Reading the interface between a minibinder and NtaB

The starting design is a helical minibinder of 87 residues, modelled against the FMN reductase (NADH) NtaB from Alphaproteobacteria. All structures and mutation effects described here come from computation, not from experiment.

Target sequence: MKTVTPGPGSERSYRDALGRFATGVTVVTTAGPDGPMAITANSFSSLSLDPPLVLWAPAKSSRRYQLFCDTPRFAIHVLADDQLPVALHFARTGHDFAPMDWEVGPDGLPLLRHFAARFDCTRHDVHDGGDHAIVVGRVNDVTIGDADPLVFANGEYGRFSLGL

Starting binder sequence: QTAKEMYDELKALYEKFKSENPELMKTGELEEQENAFVKAYEEENGEVSERQEEFLKFAFAFLKLEDEGDKDYDFDQFELLFYLLLR

Binder helix 4 lays Phe58 against target Leu88, Ala91 and Arg92. In the following loop, binder Asp72 hydrogen bonds to the target stretch from Thr93 to His95, while binder Asp74 engages target Ser62 and Arg64. Helix 5 sets Gln77 and Leu80 against the target segment from Ile39 to Asn42, and pairs Glu79 with target Arg15. Each round mutates the best design so far, called the template.

1. A61E changes a helix 4 alanine that only grazes target Arg92. The mutation is predicted to strengthen binding and enters the template. The glutamate lies against that arginine and forms a salt bridge, so added reach and complementary charge probably explain the gain. Binder Glu54 also comes to rest on target Leu88.

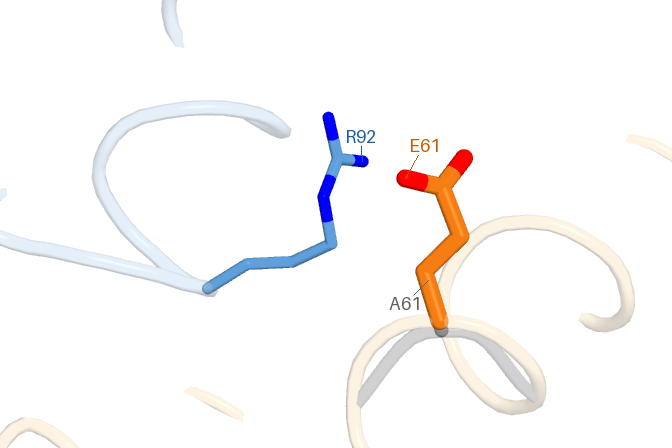
A61E beside target Arg92, with the old side chain gray, the new one orange and the target blue. Only one of the repeated predictions is pictured each time, with dashes for its possible hydrogen bonds; the text counts only contacts that most of the models share.

2. E61Y replaces the glutamate paired with target Arg92, and Y83W enlarges the helix 5 tyrosine lying against target Arg15. Together they are predicted to weaken binding greatly. No reliable pose emerges. Losing the salt bridge or adding bulk could be responsible, but the effects cannot be separated.

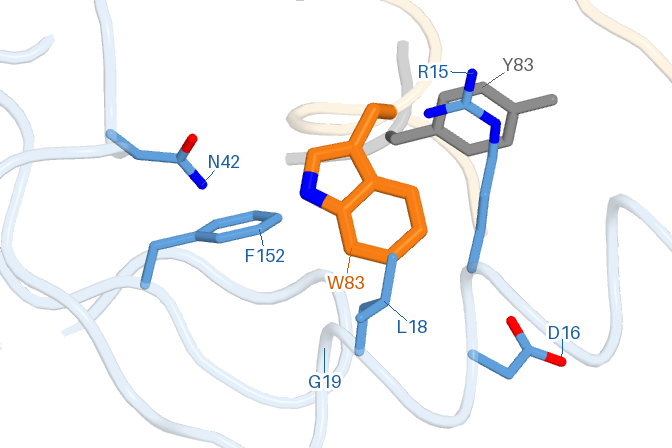
Y83W with target Arg15, Asp16, Asn42 and Phe152.

3. E54F puts an aromatic ring in place of the helix 4 glutamate touching target Leu88. Predicted binding weakens sharply. The binder cannot be placed with confidence, so there are no contacts to interpret, though a rigid ring may fit this site poorly.

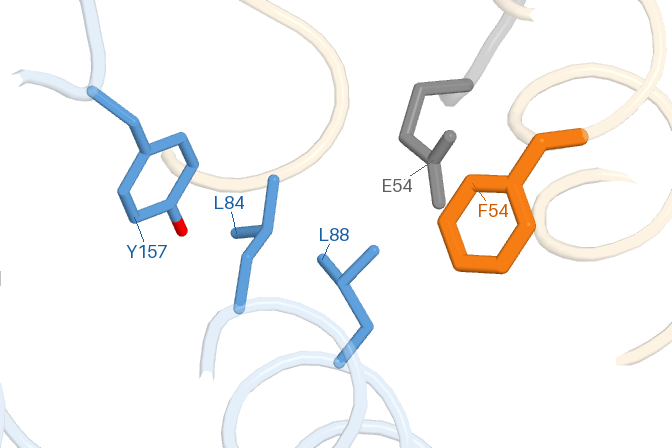
E54F with target Leu84, Leu88 and Tyr157.

4. L86N alters a helix 5 leucine that merely brushes target Gly155. It is predicted to weaken binding severely. Asparagine brushes the same glycine, so the contacts do not explain the loss. One possibility is that this polar residue, a poor helix former, destabilizes the binder itself.

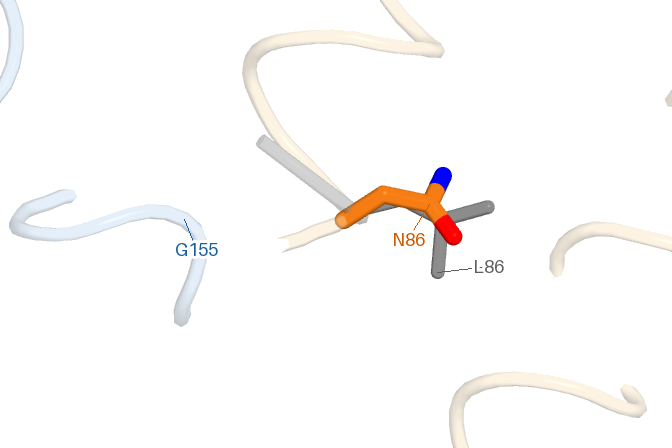
L86N near target Gly155.

5. L81I swaps the helix 5 leucine nestled against target Leu88 and Ala91 for its isomer. This is predicted to strengthen binding, and the template now carries it along with A61E. Isoleucine keeps the same partners. Its branch lies closer to the backbone, which may suit the shape of this hydrophobic patch better.

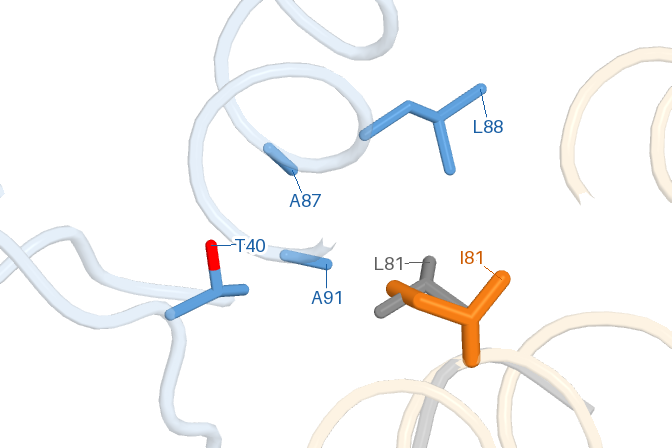
L81I with target Thr40, Ala87, Leu88 and Ala91.

6. Y83N removes the binder ring that rests on target Arg15. Predicted binding is essentially unchanged, and the template keeps tyrosine. Asparagine scarcely reaches the arginine, and binder Gln77 stops packing against target Thr40, suggesting that neither packing contact contributes much.

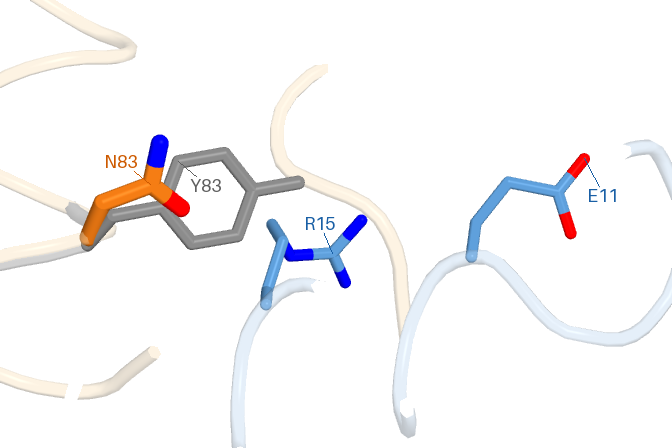
Y83N with target Glu11 and Arg15.

7. F58E puts a charge where phenylalanine covers target Leu88, Ala91 and Arg92, while L80I reshapes the leucine against target Thr40, Ala41 and Asn42. The pair is predicted to weaken binding greatly, and no dependable pose is found. Removing a ring from a largely nonpolar patch is a plausible cause, although L80I may share the blame.

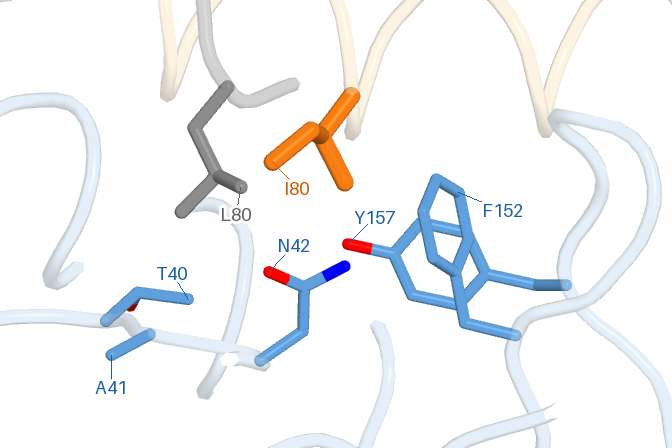
L80I with target Thr40, Ala41 and Asn42.

8. E54I replaces the glutamate against target Leu88, and Y73T shrinks a loop tyrosine that skims target Arg63. The combination is predicted to strengthen binding, and both join the template. The isoleucine only lightly touches target Leu84, Leu88 and Tyr157, as the threonine does target Arg63 and Arg92. Nearby, binder Asp70 gains hydrogen bonds to target Arg63 and Thr93, while binder Asp72 loses its bond to that threonine and meets target Met37. The benefit may be indirect, and neither mutation can be credited alone.

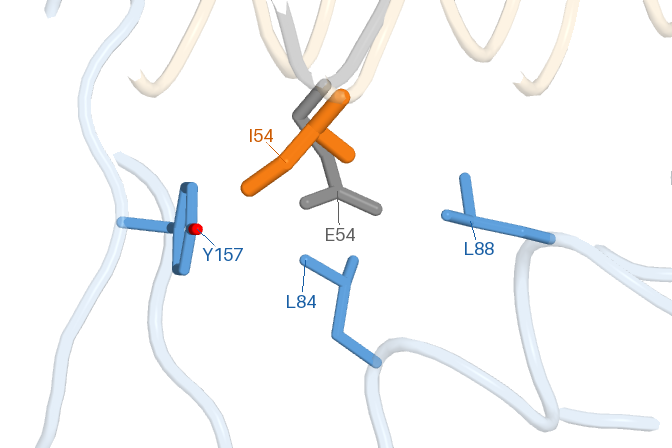
E54I with target Leu84, Leu88 and Tyr157.

9. R87H changes the binder's terminal arginine, which forms a salt bridge with target Asp16. Predicted binding holds about level, so the template stays. Histidine loses the bridge and makes only glancing contacts, implying that this charge pair is worth little.

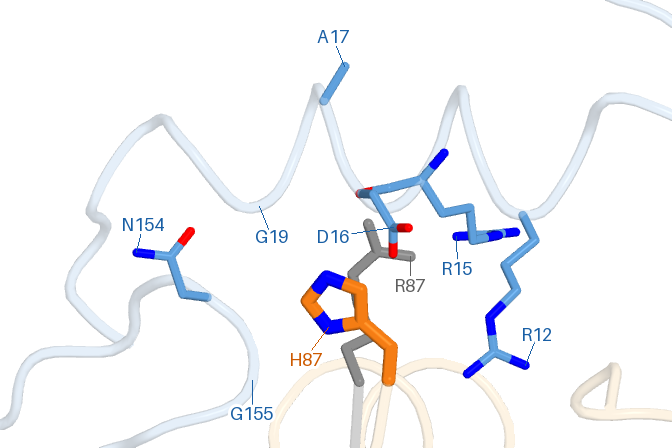
R87H with target Arg12, Arg15, Asp16, Asn154 and Gly155.

10. E61W replaces the salt bridge partner of target Arg92, and D72Q alters the loop aspartate that touches target Met37 and hydrogen bonds to target Arg64, Gly94 and His95. A large weakening of binding is predicted. The pose shifts, tryptophan lies on target Arg92 without a charge pair, and glutamine finds no lasting contact. Binder Asp70 also loses its hydrogen bonds. Removing either acid could account for the result.

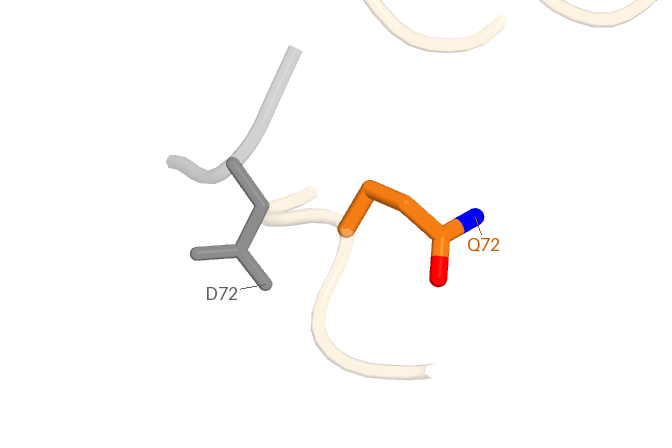
D72Q, with the old binder overlaid on the new pose and no target residue near enough to draw.

11. D70S shortens a loop aspartate that hydrogen bonds to target Thr93 and, through its backbone, to target Arg63. The prediction shows no appreciable change in binding, and the mutation is not kept. Serine loses these bonds. Binder Asp72 gives up some contacts but regains its bond to target Thr93, which may compensate.

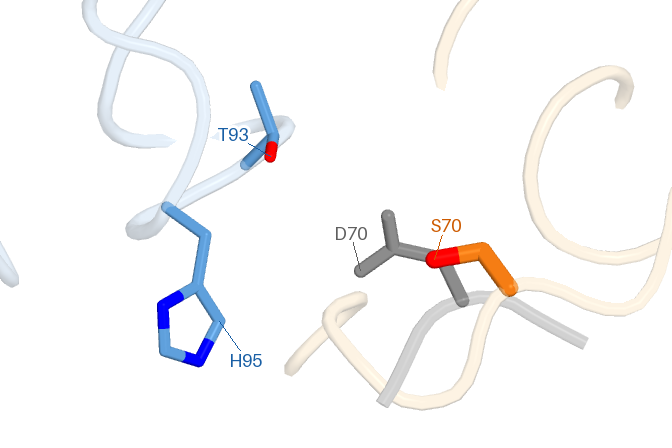
D70S with target Thr93 and His95.

12. D70A trims the same aspartate, bonded to target Arg63 and Thr93, to a methyl side chain. Predicted binding again stays about the same, as does the template. Alanine just skims target Arg63, and binder Asp72 once more takes over the bond to target Thr93. Taken with serine, this suggests the acid at binder position 70 is dispensable.

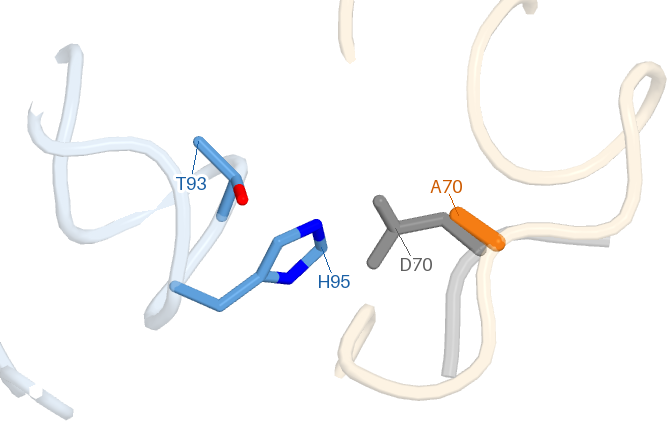
D70A with target Thr93 and His95.

13. R87E reverses the charge of the terminal residue paired with target Asp16. The predicted effect on binding is neutral, and arginine remains in the template. Glutamate forms a salt bridge with target Arg12 but sits near the like charge of target Asp16. These effects may cancel, or the chain end may simply matter little.

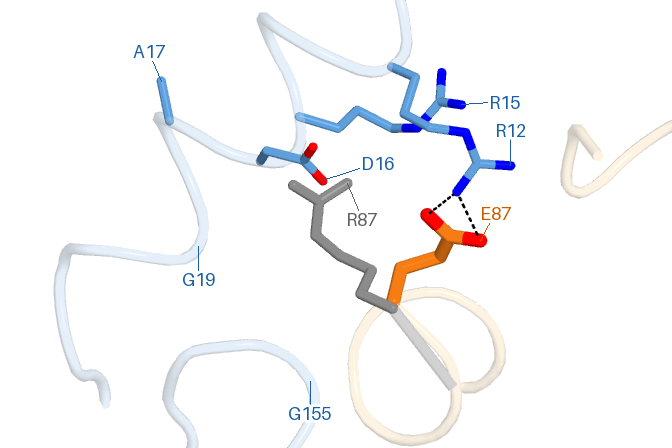
R87E with target Arg12, Arg15 and Asp16.

14. E79H replaces the helix 5 glutamate paired with target Arg15, and L80A cuts back the leucine against target Thr40, Ala41 and Asn42. They are predicted to weaken binding severely. The binder's placement becomes uncertain, perhaps through loss of the charge pair, the leucine's packing or both.

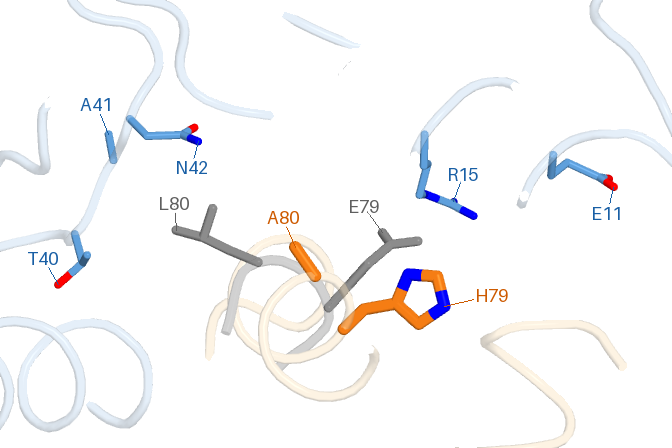
L80A and E79H with target Arg15, Thr40, Ala41 and Asn42.

15. D74L replaces the loop aspartate that hydrogen bonds to target Ser62 and the Arg63 backbone and forms a salt bridge with target Arg64. This mutation is predicted to weaken binding greatly. Leucine touches both arginines but makes none of those polar bonds, and binder Asp70 loses its own. Binder Asp72 picks up a bridge to target Arg64, apparently too little to replace a well-placed carboxylate.

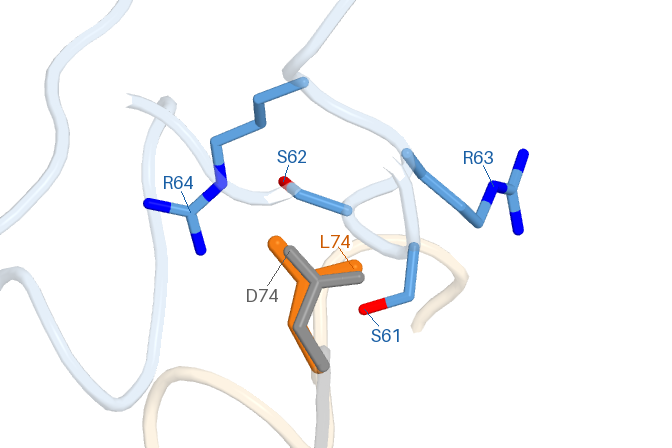
D74L with target Ser61, Ser62, Arg63 and Arg64.

16. L84F enlarges the binder's helix 5 leucine that sits against target Phe152. It is predicted to weaken binding. The ring keeps that contact and adds target Val25 and Asn42, but binder Leu80 loses touch with that asparagine. The extra bulk probably disturbs neighboring packing, so more contacts need not mean a better fit.

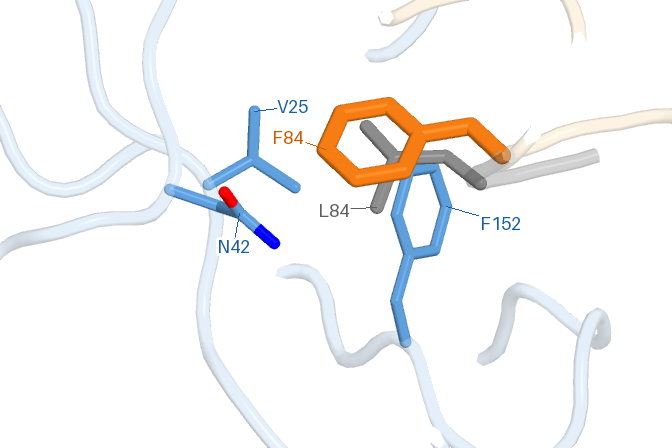
L84F with target Val25, Asn42 and Phe152.

17. D74P replaces the aspartate bonded to target Ser62, Arg63 and Arg64, while Y83I replaces the tyrosine on target Arg15. Predicted binding weakens. Proline merely rests against target Arg64, and isoleucine hardly reaches target Arg15. Rounds 6 and 15 point to the lost aspartate as the likelier cause. A new hydrogen bond from binder Asp76 to target Ser62 may help make the loss milder than with D74L.

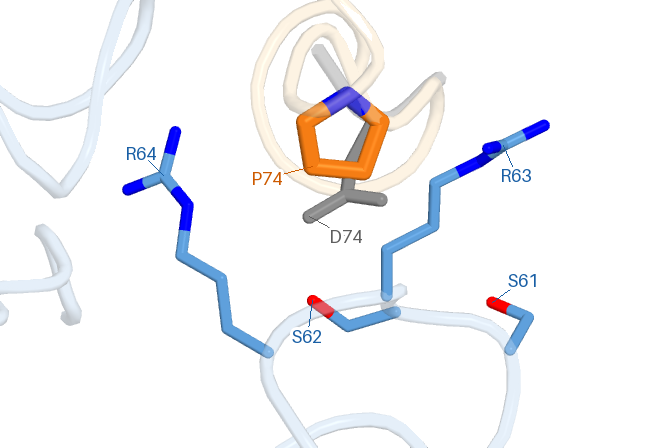
D74P with target Ser61, Ser62, Arg63 and Arg64.

18. F62L shrinks a helix 4 phenylalanine lying against target Arg92, and K71M changes a loop lysine whose backbone hydrogen bonds to target Arg63. The pair is predicted to weaken binding sharply. With no trustworthy pose, the cause stays open: the ring may support the target arginine or the binder's fold, and the lysine may influence the loop's shape.

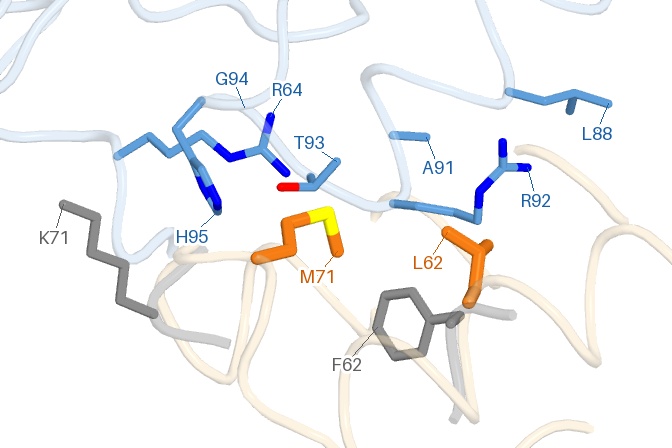
K71M and F62L, overlaid on the earlier design's pose, with target Arg64, Leu88, Arg92, Thr93 and His95.

The best design is the template from round 8, carrying E54I, A61E, Y73T and L81I. Its interface is modelled with confidence, and it is predicted to bind far more strongly than the start.

Final binder sequence: QTAKEMYDELKALYEKFKSENPELMKTGELEEQENAFVKAYEEENGEVSERQEIFLKFAFEFLKLEDEGDKDTDFDQFELIFYLLLR

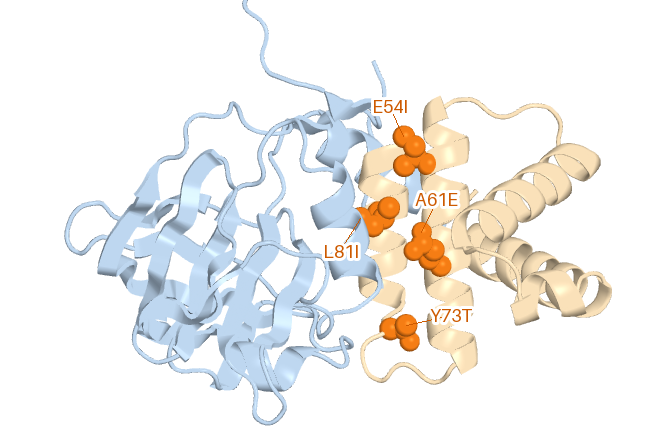
The whole final complex, with the target pale blue, the binder pale orange and side chains that differ from the start as orange spheres.

Against NtaB, the predictions favor acids placed beside the target's arginines and polar loops. The clearest cases are binder Glu61 at target Arg92 and binder Asp74 at target Ser62 to Arg64. They also favor closely fitted aliphatic side chains, with binder Ile81 on target Leu88 and Ala91, and binder Leu84 on target Phe152. The binder's aromatic Phe58 and Phe62, acidic Asp72 and Glu79, and aliphatic Leu80 look worth keeping, though each is tested only alongside another mutation. Likewise, binder Ile54 and Thr73 are supported only as a pair.

Binder positions 70, 83 and 87 tolerate the single mutations tried. The predictions argue against phenylalanine at binder positions 54 and 84, asparagine at 86, and a nonpolar side chain in place of the aspartate at 74.